Editing a nanobody against the UPF0237 protein DEQ85_05000

The target, from Bacillota (possibly one domain of the protein): MKAIVTIVGKDQVGIIANVCSQLAACNINILEISQKIMDGFFTMMLVTDLSGCKQPLDEVSELLKTCAEGKTLSIRIQREDMFDAMYKL

The starting nanobody: QVQLQESGGGLVQAGGSLRLSCAASGISISRYILAWYRQTPGKQRERIAIILRSGFAIYVDSVKGRFTISRDDAKNTMYLQMNSLIPEDTAVYYCNLISYSDDYYEKFWGRGTQVTVSS

The site comprised the target's Gln22, Ala25, Cys26, Glu59, Glu62, Leu63, Lys65 and Thr66 in helices, and Gln55 and Glu69 in loops. Numbering is sequential along each chain, and edited residues are always the nanobody's. All structures and binding outcomes here were computed, not measured. Each mutant was built on and compared with the current lead, initially the starting nanobody.

Mutant 1. Ser99→Ala/Lys107→Val changed CDR3, where Ser99 grazed the target's Glu62 and Lys107 formed a salt bridge with its Glu69. The pair came out about level in the prediction and was not kept. Ala99 still grazed Glu62, while Val107 only brushed Glu69, suggesting that the salt bridge was dispensable here.

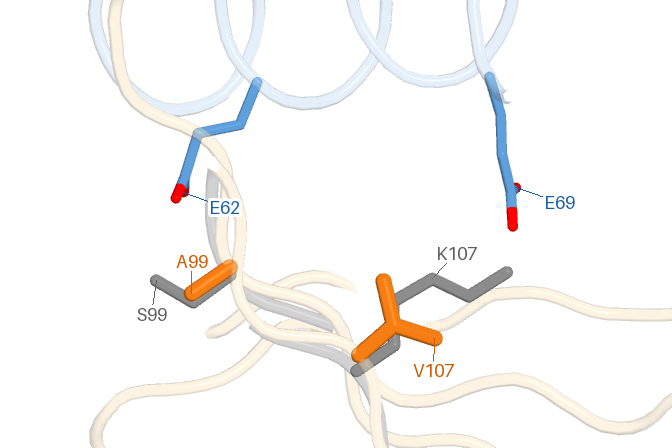
Lys107→Val and Ser99→Ala beside Glu62 and Glu69, with old side chains gray, new ones orange and target residues blue. Only one of the repeated predictions is pictured each time, with dashes for its possible hydrogen bonds; a bond that most other predictions lack is treated as absent in the text.

Mutant 2. Ile50→Tyr/Phe56→Leu altered CDR2, where Ile50 rested on the target's Leu63 and Phe56 on its Ala25, Cys26 and Gln55. The mutant was inferior by the score. Tyr50 still met Leu63, and Leu56 kept Cys26 and Gln55 but lost Ala25. Either tyrosine's bulk or leucine's shorter reach could have been responsible.

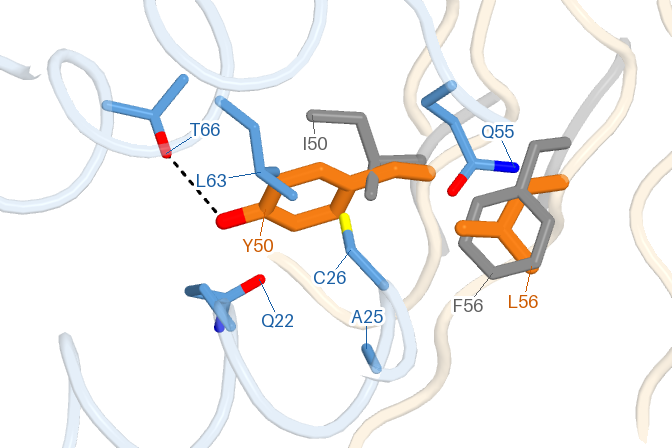
Phe56→Leu and Ile50→Tyr with the target's Ala25, Cys26, Gln55 and Leu63.

Mutant 3. Ile33→Met replaced a CDR1 residue lying against the target's Glu62. It came out ahead in the prediction and became the current lead. Met33 had the same partner, so the contacts did not explain the gain, though a flexible, unbranched chain may have fitted more comfortably.

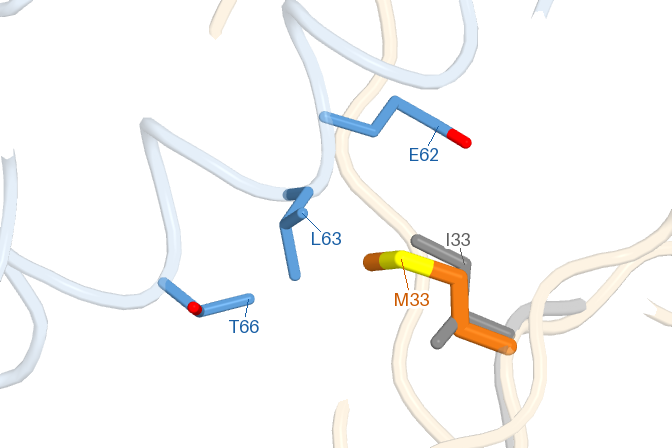
Ile33→Met near the target's Glu62, Leu63 and Thr66.

Mutant 4. Met33→Ala/Phe56→Val shortened the side chains covering the target's Glu62 and its Ala25, Cys26 and Gln55, respectively. This mutant fell far behind in the prediction, with no reliable binding arrangement. Removing nonpolar surface at both places may have left too little to seat the nanobody.

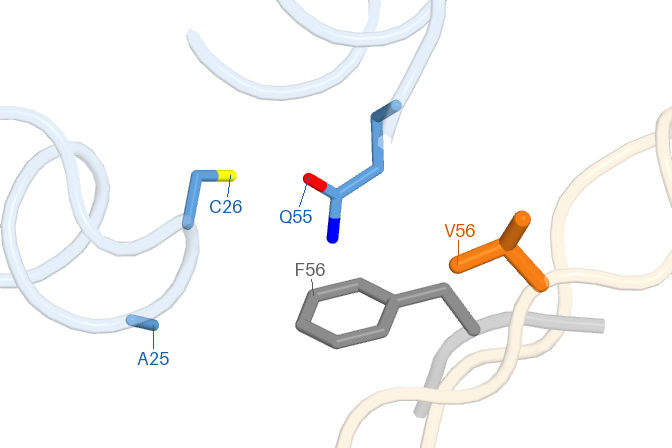
Phe56→Val beside the target's Ala25, Cys26 and Gln55.

Mutant 5. Leu52→Tyr/Tyr105→Asn changed a CDR2 leucine touching the target's Glu59 and a CDR3 tyrosine hydrogen-bonded to its Glu69. By the score, the result was far inferior, and the nanobody could not be placed with confidence. Crowding at 52, loss of the ring at 105, or both were plausible causes.

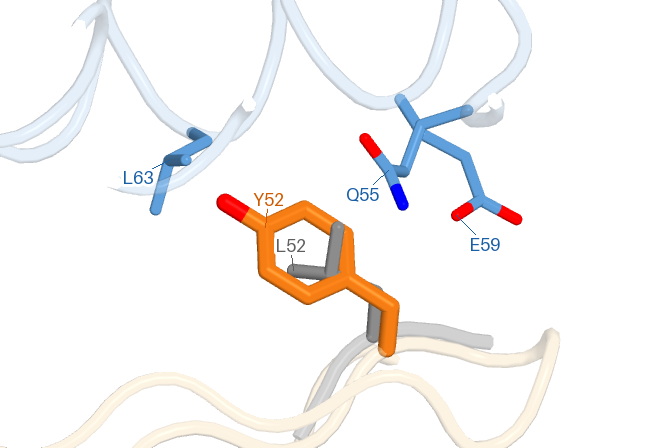
Leu52→Tyr, laid onto the earlier design's pose, with the target's Gln55, Glu59 and Leu63.

Mutant 6. Tyr100→Phe/Ser101→Trp edited neighbors in CDR3. Tyr100 lay across the target's Glu62, Lys65 and Thr66, with a backbone hydrogen bond to Glu62, which Ser101 only grazed. The prediction put the mutant behind. Phe100 kept those contacts and Trp101 added none, leaving the decline unexplained.

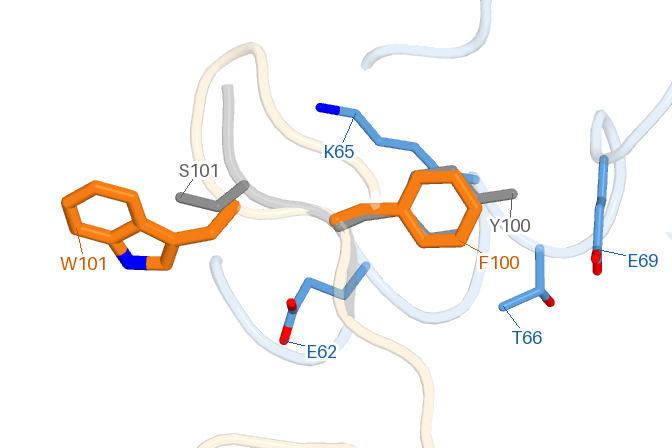
Tyr100→Phe and Ser101→Trp with the target's Glu62, Lys65, Thr66 and Glu69.

Mutant 7. Arg53→Ala/Tyr100→Arg replaced that same tyrosine and a CDR2 arginine that lay on the target's Glu59 and formed salt bridges with its Asp58 and Glu62. The mutant came out far behind in the prediction. Ala53 hardly reached Glu59, and Arg100 touched only Glu62, without the backbone bond. Thinning the interface in both loops was the likely cost.

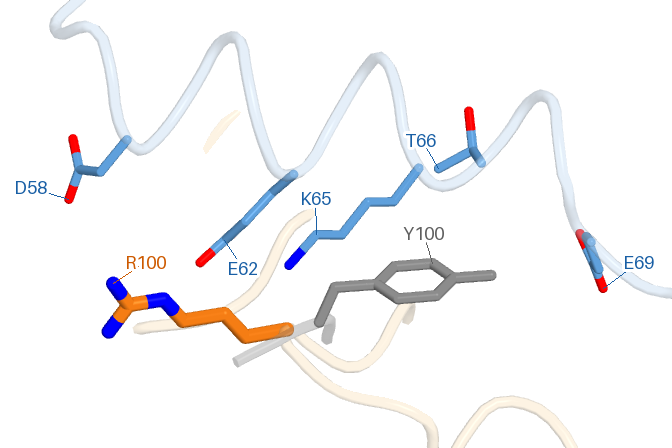
Tyr100→Arg among the target's Asp58, Glu62, Lys65, Thr66 and Glu69.

Mutant 8. Leu34→Met changed a CDR1 residue with no lasting target contact. The score was essentially unchanged, and the current lead stood. Met34 made no lasting contact either, as might be expected of a position that usually faces the nanobody's core.

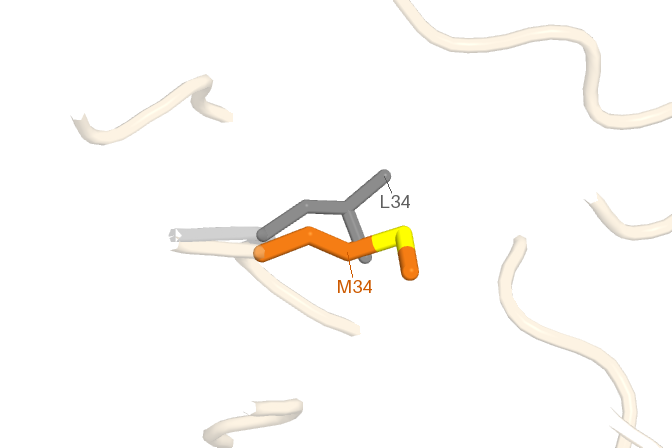
Leu34→Met, with no target residue close enough to be drawn.

Mutant 9. Phe56→Leu/Ser101→Arg replaced the ring on the target's Ala25, Cys26 and Gln55 and the serine grazing its Glu62. Superior by the score, this became the current lead. Leu56 held Cys26 and Gln55, the nanobody's Leu52 gained contact with Leu63, and its Arg53 gained a backbone hydrogen bond to Glu59. Arg101 only skimmed Glu62. CDR2 may have settled better, or the positive charge may have suited this acidic surface. Leucine's presence here also made Tyr50 the likelier problem in mutant 2.

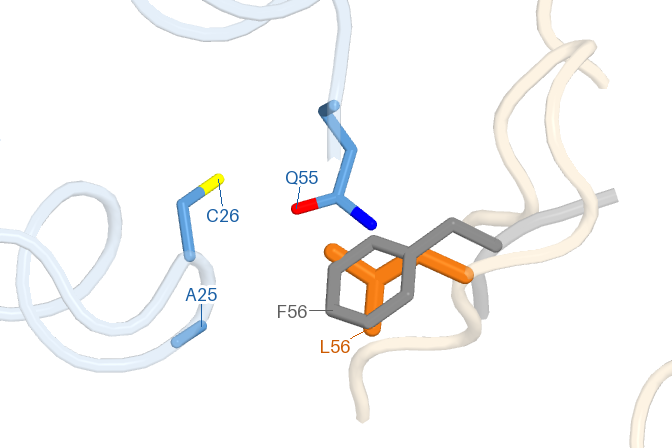
Phe56→Leu with the target's Ala25, Cys26 and Gln55.

Mutant 10. Leu56→Thr put a small polar residue where leucine touched the target's Cys26 and Gln55. It came out behind in the prediction. Thr56 hydrogen-bonded to Gln55 but lost Cys26, and the nanobody's Arg53 lost its backbone bond while Arg101 gained one to Glu62. The new bonds apparently could not replace nonpolar cover over Cys26.

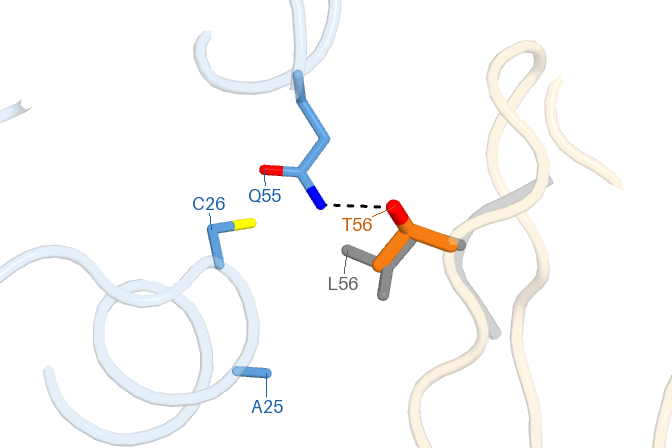
Leu56→Thr beside the target's Ala25, Cys26 and Gln55.

Mutant 11. Leu56→Ser/Asp103→Trp changed the same leucine and a CDR3 aspartate salt-bridged to the target's Lys65. This pair was inferior by the score. Ser56 bonded to Gln55 and left Cys26, as threonine had, while Trp103 found no steady partner. The nanobody's Leu52 also slipped off Leu63. Lost packing and the lost charge pair may both have contributed.

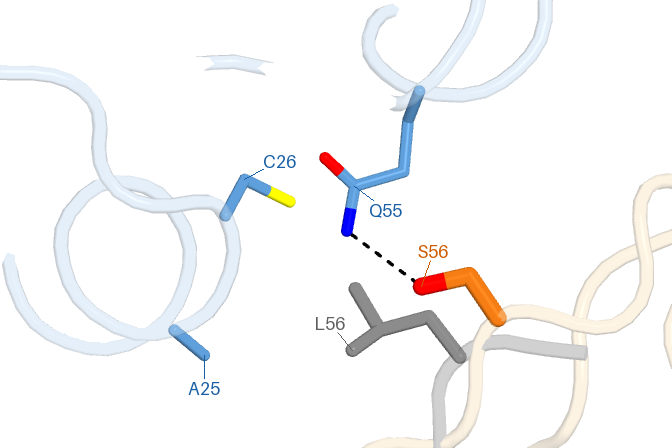
Leu56→Ser near the target's Ala25, Cys26 and Gln55.

Mutant 12. Leu52→Phe/Leu56→Phe enlarged the CDR2 leucines on the target's Glu59 and Leu63 and on its Cys26 and Gln55. The prediction placed it far behind. Phe52 added Gln55, Phe56 moved from Cys26 to Lys54, and the nanobody's Ile58 lost Leu63. Since earlier leads had accommodated Phe56, the ring at 52, alone or crowding the other, probably displaced the loop.

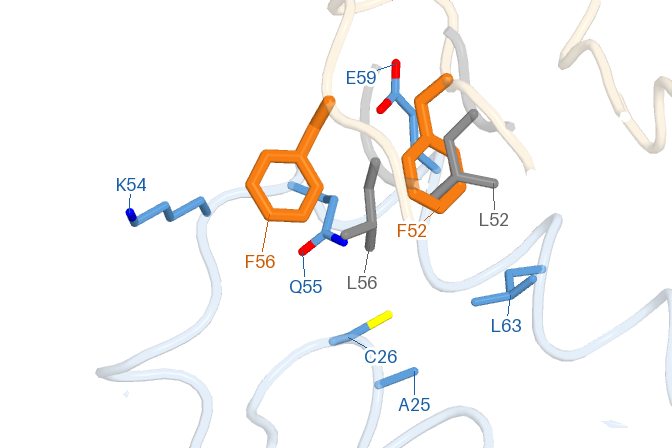
Leu52→Phe and Leu56→Phe with the target's Cys26, Lys54, Gln55, Glu59 and Leu63.

Mutant 13. Ser99→Ala/Tyr100→Arg edited the serine grazing the target's Glu62 and the tyrosine spanning its Glu62, Lys65 and Thr66. By the score, the mutant was inferior. Arg100 kept the backbone bond but lay only against Lys65. Ala99 had been tolerated in mutant 1, so losing the ring's broad contact was the likelier cause.

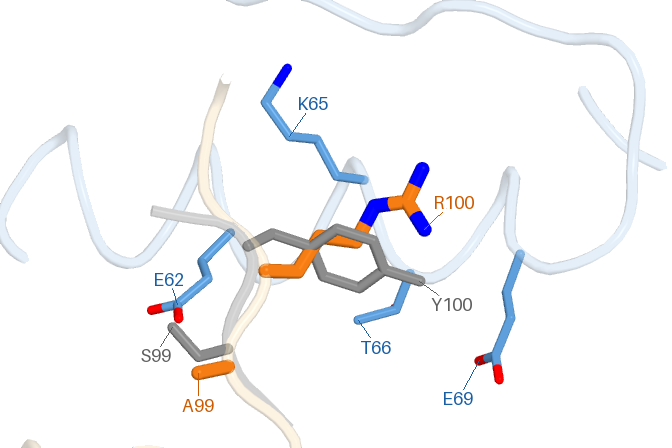
Tyr100→Arg and Ser99→Ala with the target's Glu62, Lys65, Thr66 and Glu69.

Mutant 14. Arg53→Met/Tyr100→His replaced that tyrosine again, along with the arginine bonded to the target's Asp58, Glu59 and Glu62. The pair came out ahead in the prediction and became the current lead. Met53 gave up those bonds but still lay on Glu59. His100 preserved tyrosine's contacts and also touched and hydrogen-bonded to Glu69, while the nanobody's Met33 reached Leu63. A compact polar ring may have suited this charged stretch, though neither edit was tested alone.

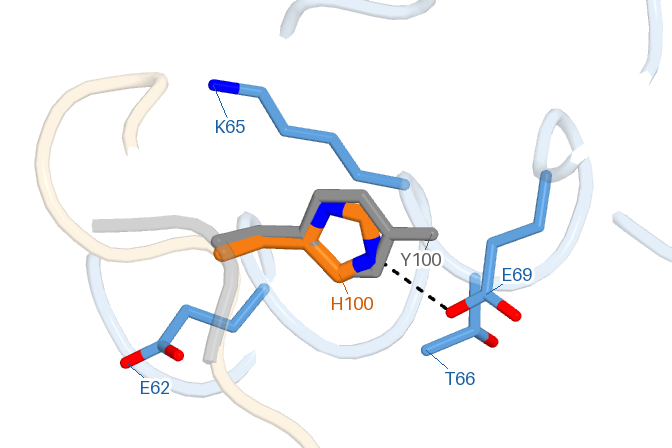
Tyr100→His with the target's Glu62, Lys65, Thr66 and Glu69.

Mutant 15. Ile58→Leu/Tyr105→Asn changed a CDR2 residue against the target's Ala25 and Leu63 and a CDR3 ring against its Glu69. The result was far inferior by the score. Leu58 kept its partners and added Gln22, but Asn105 lost steady contact. His100 also lost Glu69, which paired with the nanobody's framework Arg47 instead. Together with mutant 5, this suggested that Tyr105 helped position CDR3.

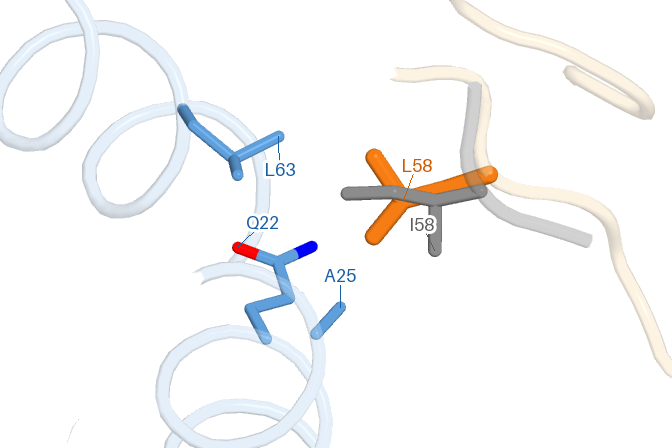
Ile58→Leu with the target's Gln22, Ala25 and Leu63.

Mutant 16. Leu56→Thr/Ser99→Asn changed the leucine on the target's Cys26 and Gln55 and the serine grazing its Glu62. It came out far behind in the prediction. Thr56 again traded Cys26 for a hydrogen bond to Gln55. Asn99 merely brushed Glu62, the nanobody's Arg101 swapped its backbone bond to Glu62 for a salt bridge, and its Asp103 lost Lys65. A shifted CDR3 may have compounded threonine's cost.

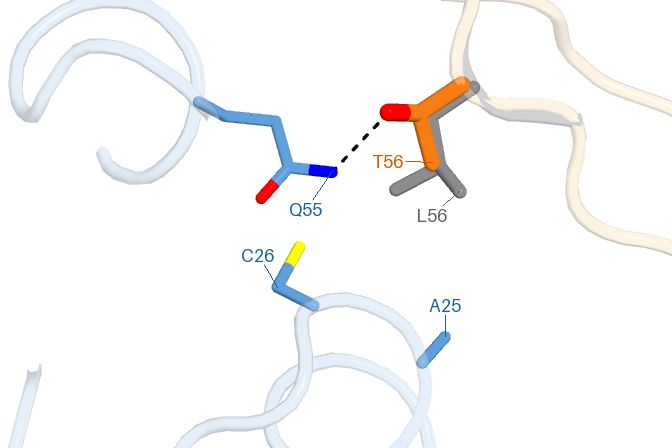
Leu56→Thr with the target's Ala25, Cys26 and Gln55.

The best design was mutant 14, carrying Ile33→Met/Arg53→Met/Phe56→Leu/Tyr100→His/Ser101→Arg. It came out far ahead of the start in the prediction, with a confidently modelled interface.

Its sequence: QVQLQESGGGLVQAGGSLRLSCAASGISISRYMLAWYRQTPGKQRERIAIILMSGLAIYVDSVKGRFTISRDDAKNTMYLQMNSLIPEDTAVYYCNLISHRDDYYEKFWGRGTQVTVSS

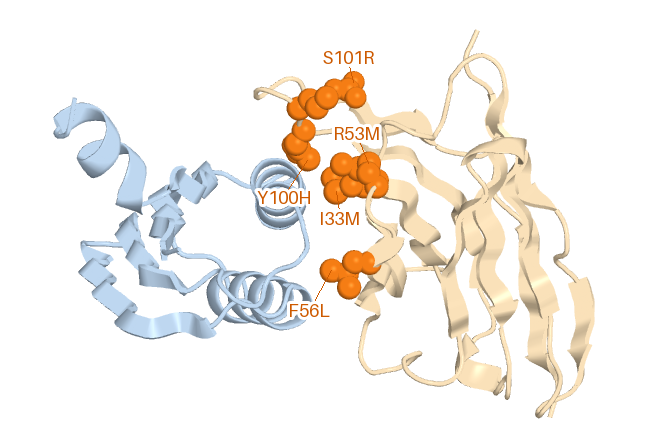
The whole final complex, with the target pale blue, the nanobody pale orange and side chains that differ from the start as orange spheres.

For this target, the predictions favored aliphatic packing around its Ala25, Cys26 and Leu63, supplied by the nanobody's Ile50, Leu52, Leu56 and Ile58, with methionine at 33 covering Glu62 and Leu63. Position 53 could do without charge when methionine lay along the target's Glu59. The nanobody's Ser54 and Arg47 hydrogen-bonded to Glu59 and Thr66, but were never varied.

Along the target's Glu62, Lys65, Thr66 and Glu69, the predictions favored a polar ring at 100, with histidine in the best design, accompanied by Arg101, Asp103 and Tyr105. They went against small polar residues at 56 and, though only in paired edits, against aromatics at 50 or 52, arginine at 100 and asparagine at 105. Keeping this surface covered appeared to matter more than collecting salt bridges.